A protein surface that mixes tryptophan rings, charged side chains and polar loops poses a problem of exchange: a binder gains by covering the rings, but must make up for the water it strips from the polar groups around them. The target here, an MmcQ/YjbR family DNA-binding protein, offers such a site. Its strands carry aromatic and basic residues, and the adjoining loops carry threonines, glycines and tryptophans.

The target sequence is: MATLDDLRRTAERMPGSEERSTTGGAAWFVRGKPYAWECHPWPSVPADMREVIAAELVVGVKVADQVDALALVEMMPDVFLRTTTPWGEPKVAFRMAGIDDDHLIELVTEAWRMQAPKYLRREFDGEDG

The starting design, a helical minibinder of 89 residues, is: MSDEERAERLLDLLREFLYEEGDYEAFRELMDDIEDDPDLEELIDFLGIVEVEFAQGASAEEVSEHYRDSIEEALDLLRRVLRRQRRRR

Every structure and outcome below reflects how a computer model sees the interface, and none is a laboratory measurement.

At the start, the binder's third helix lies across the site, with V52 against the target's T22, A27, F29, P34 and W37. Aromatic side chains of the binder gather around target W87, while its fourth helix meets target T23 and W42.

The first trial makes the replacements Y24V and F27T in the binder's second helix. Both original rings rest on target W87, and the tyrosine also touches target G88. The modelled interface is about as good as before. Neither smaller residue keeps a steady contact, which suggests that these rings contribute little at this stage. The starting design is retained.

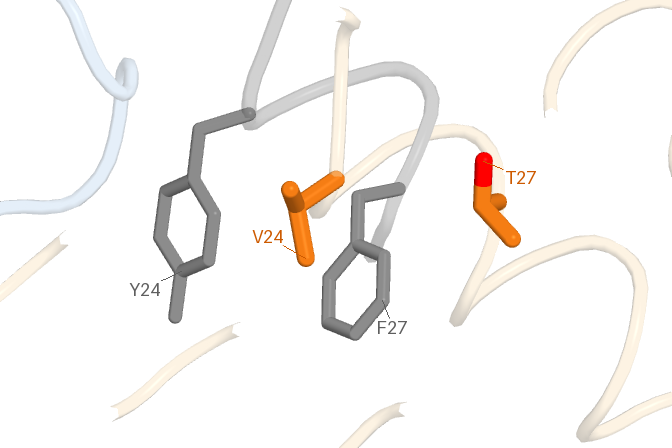
Y24V and F27T, with the old binder laid onto the new pose; old side chains are gray, new ones orange, and target residues blue in close-ups, though none is near enough to appear here. Each close-up shows one of several predicted models, with close polar atoms joined by dashes; only those that persist from model to model count as bonds in the text.

Trial 2 pairs F17V in the first helix with F54Q in the third, replacing two other rings that lie against target W87. Again there is no appreciable change, and the pair is set aside. Both positions lose their hold on the tryptophan, while binder R28 picks up target G32 and K33, which may offset the loss.

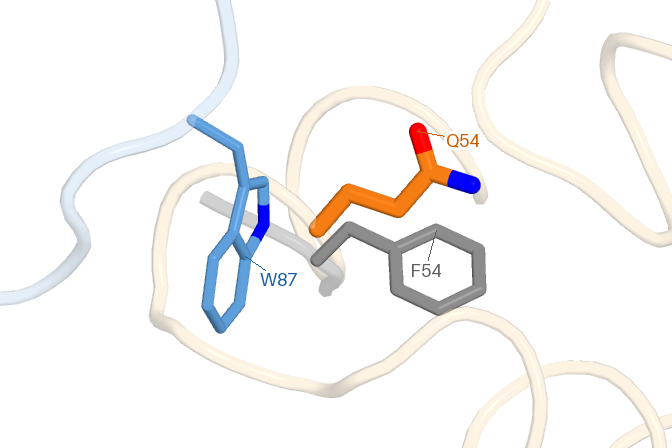
F54Q beside target W87.

In trial 3 the replacement is E53A, in the third helix, where the glutamate hydrogen-bonds to the backbone of target T23 and leans on target W42. The modelled interface improves, and this becomes the best design so far. Alanine keeps the tryptophan contact but gives up the hydrogen bond, and salt bridges to target K33 and K62 also lapse. A plausible reading is that removing water from a carboxylate here costs more than its hydrogen bond repays.

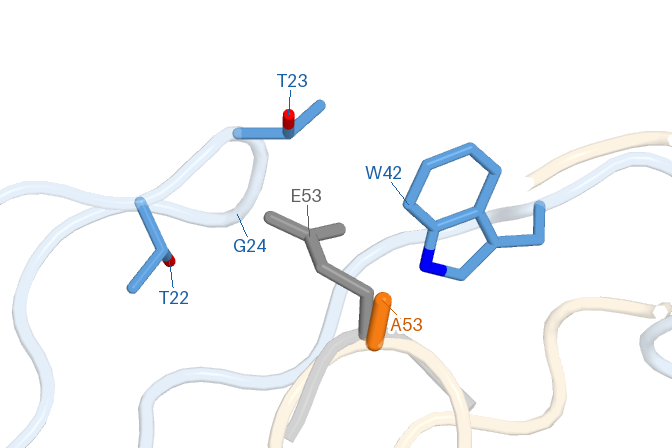
E53A with target T22, T23, G24 and W42.

Trial 4 combines S59H, in the loop after the third helix, with H66M in the fourth. The serine grazes target S44; the histidine sits against target T23 and W42 and hydrogen-bonds to the threonine. This time the modelled interface deteriorates, so neither is kept. Binder H59 remains peripheral, and M66 preserves the packing without the hydrogen bond. That loss need not be the cause, since the two replacements are not tested apart.

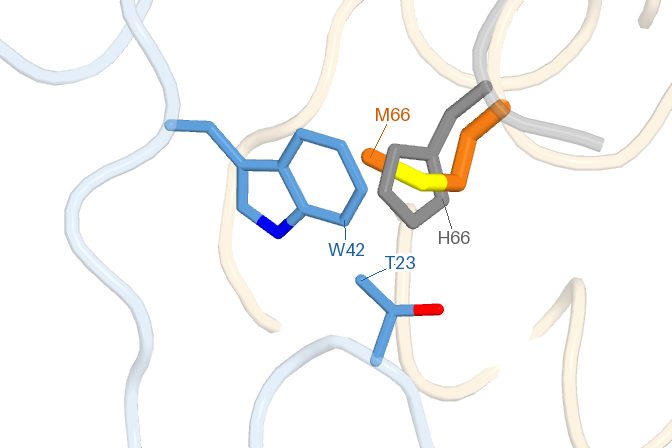
H66M next to target T23 and W42.

Trial 5 introduces D23G, in the loop before the second helix, and F27Y within that helix. Neither old residue has a steady target contact in the best design so far. The result is an improved modelled interface, and both are carried forward. Binder G23 only brushes target W87, and Y27 only brushes target P34, but binder Y24 now settles on target W87 and G88 and hydrogen-bonds to E89. The benefit may be indirect, perhaps from a more pliable loop or less negative charge near target E89.

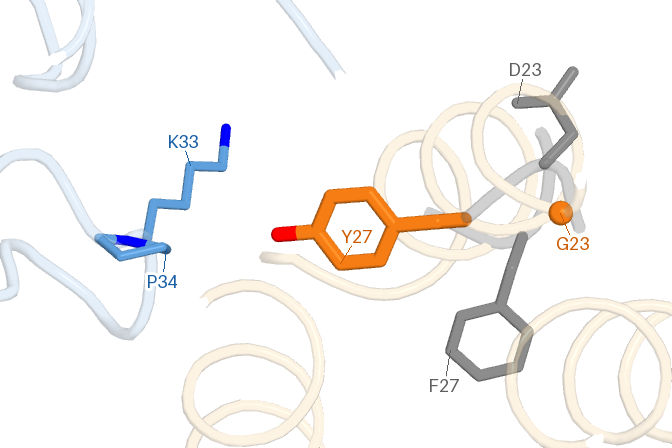
F27Y and D23G, with the old binder laid onto the new pose, and target K33 and P34.

Two arginines enter the third helix in trial 6, as F54R and Q56R. The phenylalanine lies on target W87, and the glutamine hydrogen-bonds to target W42 and the backbone of E38. The modelled interface improves, and the pair joins the best design so far.

Binder R54 still lies on target W87, which gains a hydrogen bond from the backbone of binder E21. Binder R56 fits against target G24, W37 and W42 and hydrogen-bonds to target T22 and the backbones of T23, G25, A26 and E38, while its own backbone bonds to target T84. Arginine plausibly suits both places, because its flat, charged end can rest on an aromatic ring or donate hydrogen bonds to carbonyls. This trial alone cannot divide the credit.

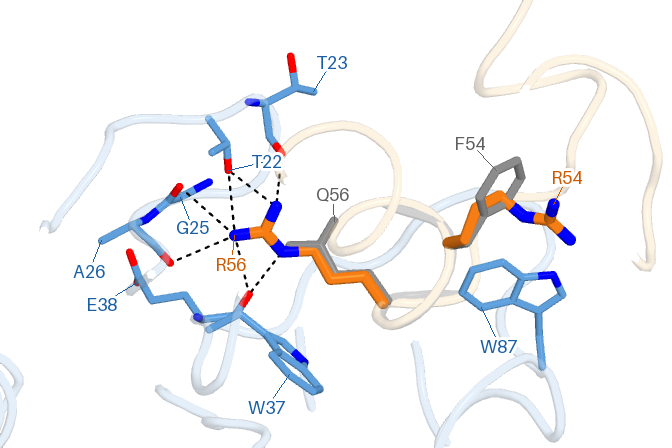
Q56R and F54R among target T22, T23, G25, A26, W37, E38 and W87.

Trial 7 makes G57Y, in the loop after the third helix, and E62T in the fourth. The glycine lightly touches the target loops around W42 and T84; the glutamate lies along target W42, P43 and S44 and hydrogen-bonds to the serine. The modelled interface deteriorates sharply, and both are dropped. The tyrosine reaches target V45, M49, T85 and K91, but the threonine keeps only target W42, the pose shifts, and several contacts with target W87 vanish. Crowding by the new ring, loss of the glutamate's bonds, or both may be responsible.

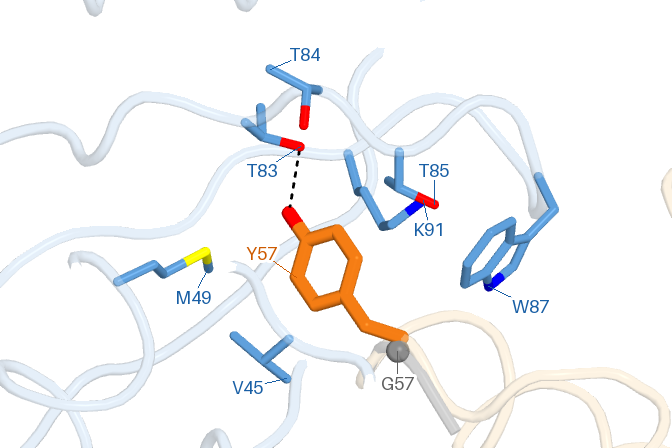
G57Y with target V45, M49, T85, W87 and K91.

Trial 8 tests D36E, lengthening a binder loop residue that forms a salt bridge with target R31. The modelled interface holds level, and aspartate stays. Glutamate makes the same bridge, so this pairing seems to tolerate either reach.

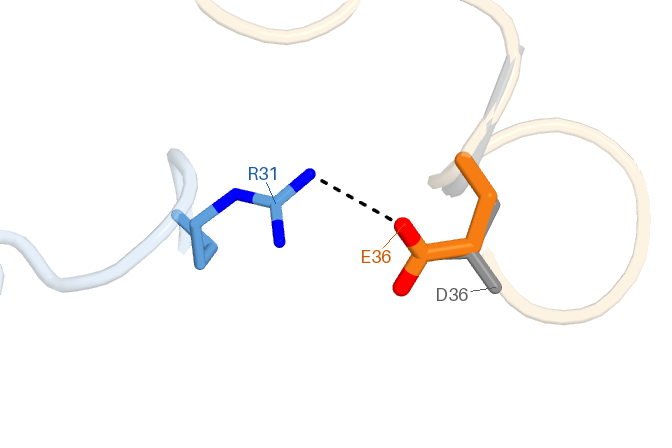
D36E and target R31.

In trial 9, F17Y accompanies R54F, which restores the starting residue. Both outgoing side chains rest on target W87. A large deterioration of the modelled interface follows, and the pair is discarded. Both new rings still touch the tryptophan, but binder E21 loses its backbone bond to it, and binder R56 comes away from target W42. Simply covering target W87 appears insufficient, although the added hydroxyl may share the blame with the lost arginine.

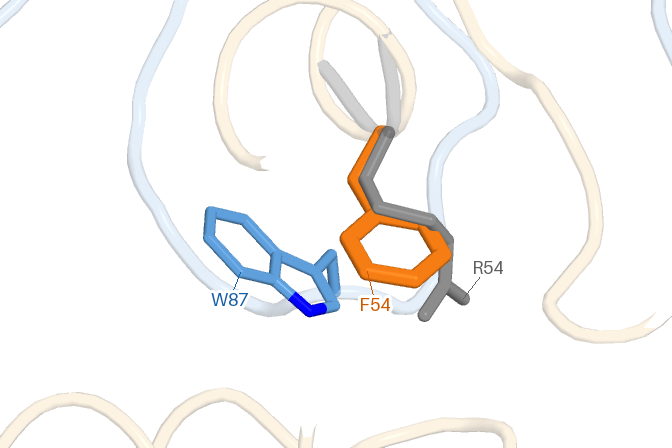
R54F against target W87.

Trial 10 joins R28E, in the second helix, to R56Q. Binder R28 has no steady partner, whereas R56 holds its network with the target's T22 to A26 segment and E38. The modelled interface is little changed, and the best design so far stands. Glutamine touches target W37 and bonds to W42 and the E38 backbone, while binder E28 comes near the like charge of target E89. The arginine's wider network is apparently dispensable here, unless R28E compensates in a way the contacts do not show.

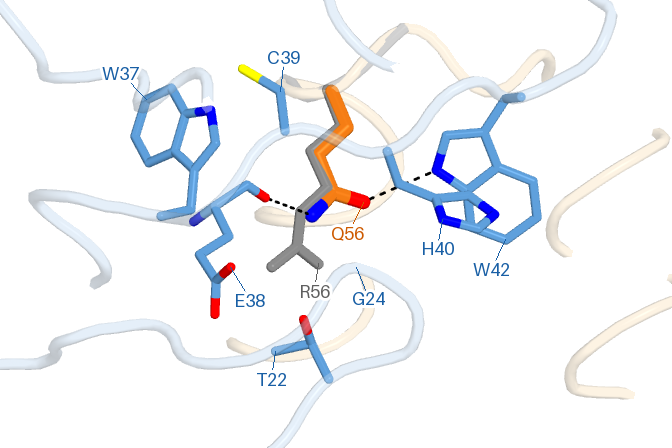
R56Q with target T22, G24, W37, E38 and W42.

Trial 11 places branched hydrocarbon side chains at nearby positions, with R56I and A58V. The arginine occupies the pocket lined by target G24, W37 and W42, and the loop alanine touches that same W42. Here the modelled interface deteriorates severely, and neither replacement is kept. The binder cannot be placed reliably, so no new contacts can be described. Side chains that branch close to the backbone may fit this corner poorly, and isoleucine offers nothing to its polar groups.

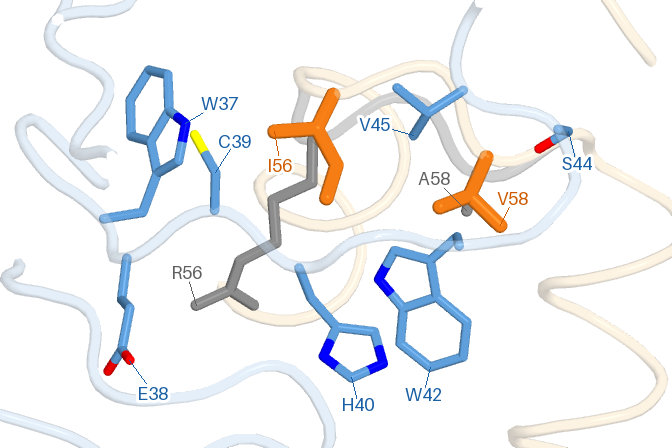
R56I and A58V with target W37, E38, H40, W42, S44 and V45.

Trial 12, Y24G, removes the ring that lies over target W87, G88 and E89 and hydrogen-bonds to the glutamate. The modelled interface neither improves nor deteriorates noticeably, and tyrosine remains. Glycine just skims target G88, and other contacts with target W87 fall away, while binder I44, I49 and E51 gain packing on target G32, F29 and K62, respectively. As in the first trial, the tyrosine seems less important than its contacts suggest.

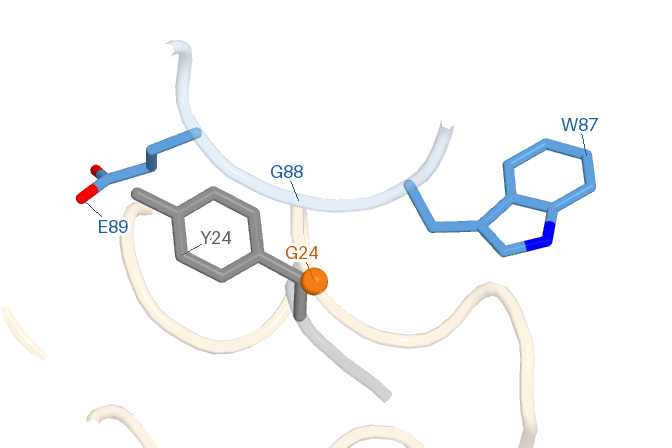
Y24G beside target W87, G88 and E89.

Trial 13 returns two positions to their starting residues, through Y27F and R56Q. The tyrosine is in glancing contact with target K33 and P34, and the arginine bonds to the target backbone around its pocket. The modelled interface deteriorates greatly, so the pair is not adopted. Binder F27 has no steady contact, Q56 behaves as in trial 10, and binder M31 and H66 lose their packing on target K33 and T23. Since glutamine is tolerated in trial 10, suspicion falls on the missing tyrosine hydroxyl, alone or together with the missing arginine.

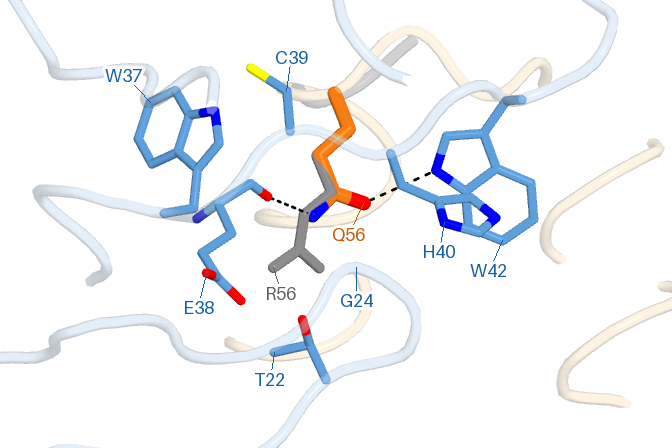
R56Q amid target T22, G24, W37, E38 and W42.

Trial 14 makes H66S in the fourth helix, where histidine touches target T23 and W42 and hydrogen-bonds to the former. The modelled interface comes out much the same, and histidine is retained. Serine still meets target W42, and binder Y67 takes up a hydrogen bond to target T23. The histidine's bond thus looks replaceable, which weakens it as an explanation for trial 4.

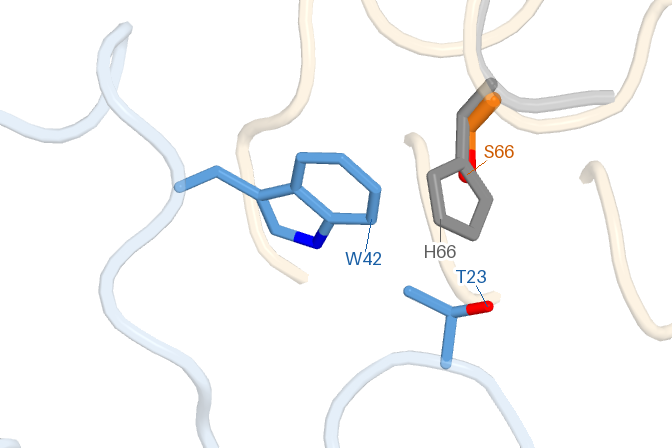
H66S next to target T23 and W42.

Trial 15 couples R28N with R54K. The first arginine has no steady target contact, and the second lies on target W87. No clear difference emerges in the modelled interface, leaving the best design so far in place. Asparagine finds no partner, lysine only grazes target T85 and W87, and binder F17, E21 and Y24 lose their contacts with that tryptophan. Retaining a positive charge at binder position 54 may matter more than close packing.

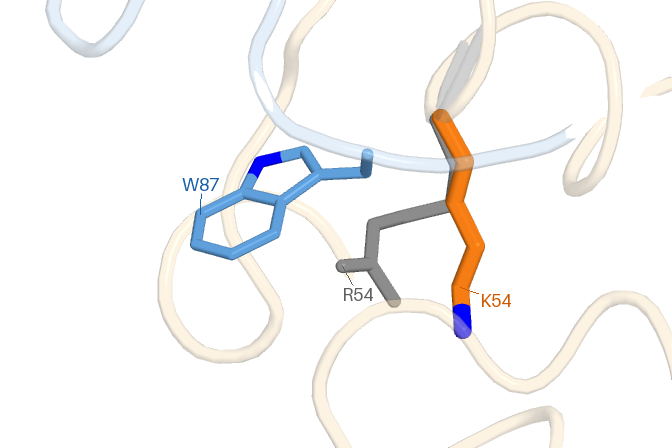
R54K near target W87.

In trial 16, R54E alone reverses the charge of the side chain resting on target W87. The modelled interface deteriorates steeply, and arginine stays. Glutamate scarcely reaches the ring, and binder F17, E21 and Y24 again let go of it. Those same losses are tolerated with lysine, so charge is the likelier cause. A carboxylate is a poor partner for the electron-rich face of tryptophan, and the same target loop carries the acidic E89.

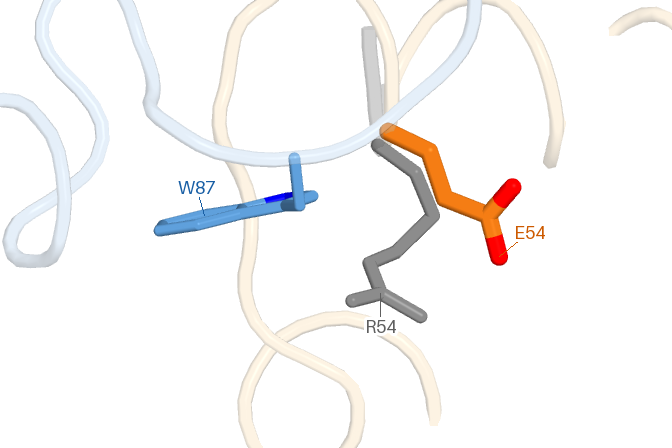
R54E near target W87.

Trial 17 exchanges that arginine on target W87 for a small, neutral residue, with R54T. The deterioration of the modelled interface is again large, and the replacement is rejected. Threonine does touch the tryptophan, as does binder Y19, while binder F17, E21 and Y24 lose it. Threonine's low preference for helices may contribute, but the series as a whole points to a preference for a long, positively charged side chain.

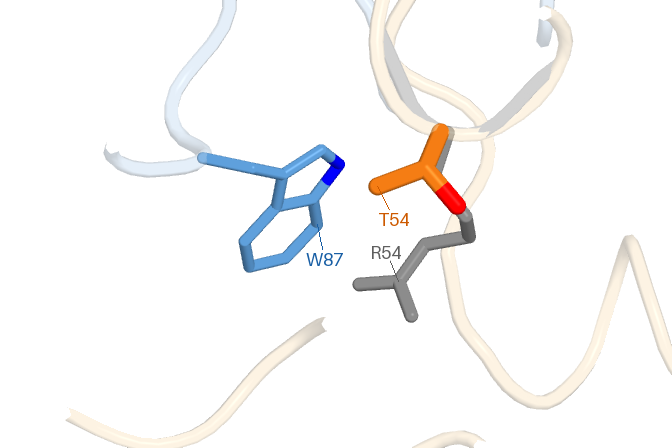
R54T near target W87.

Trial 18 makes I44K and R56L, both in the third helix. The isoleucine lightly contacts target R31 and G32, and the arginine fills the pocket by target W37 and W42. The modelled interface deteriorates, and neither is carried forward. Lysine just touches target G32; leucine fits against target W37, C39 and W42 without hydrogen bonds; and binder M31 and E35 lose target K33. Unsatisfied polar groups in the pocket could explain the result, as could a new positive charge near the target's R31 and K33.

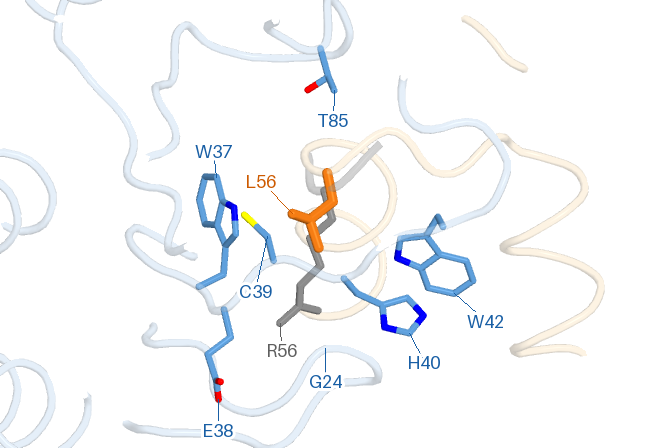
R56L with target G24, W37, E38, C39, W42 and T85.

The best design overall is the one from trial 6, carrying D23G, F27Y, E53A, F54R and Q56R. Its modelled interface is far better than that of the start and is predicted with confidence.

Its sequence is: MSDEERAERLLDLLREFLYEEGGYEAYRELMDDIEDDPDLEELIDFLGIVEVARARGASAEEVSEHYRDSIEEALDLLRRVLRRQRRRR

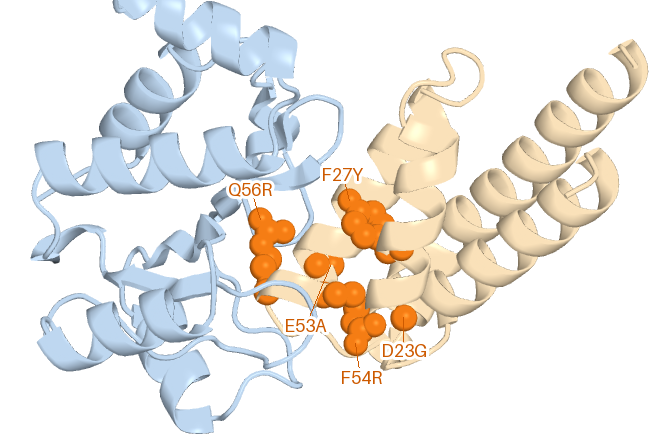
The whole final complex, with the target pale blue, the binder pale orange and the side chains that differ from the start as orange spheres.

The predictions favor a binder whose third helix carries the interface. They prefer alanine to glutamate at position 53, beside target W42, and a long cation at 54, arginine or apparently lysine, by target W87. At binder position 56 they favor a hydrogen-bond donor that reaches the target backbone near W37 and E38: arginine makes the fullest network, while glutamine serves in one combination and not in another. Binder G23 and Y27 are favored as a pair. Around these, the best design keeps V52 on the target's hydrophobic strand residues, E62 on target S44, and acidic side chains opposite target R20, R31, K33 and K62, although no trial isolates the need for them. Binder positions 24 and 66 tolerate much smaller residues.

The clearest thing to avoid is glutamate or threonine at binder position 54. On the less certain evidence of paired replacements, the predictions also disfavor phenylalanine at 54, a purely hydrocarbon side chain at 56, and added bulk in the binder loop from 57 to 59.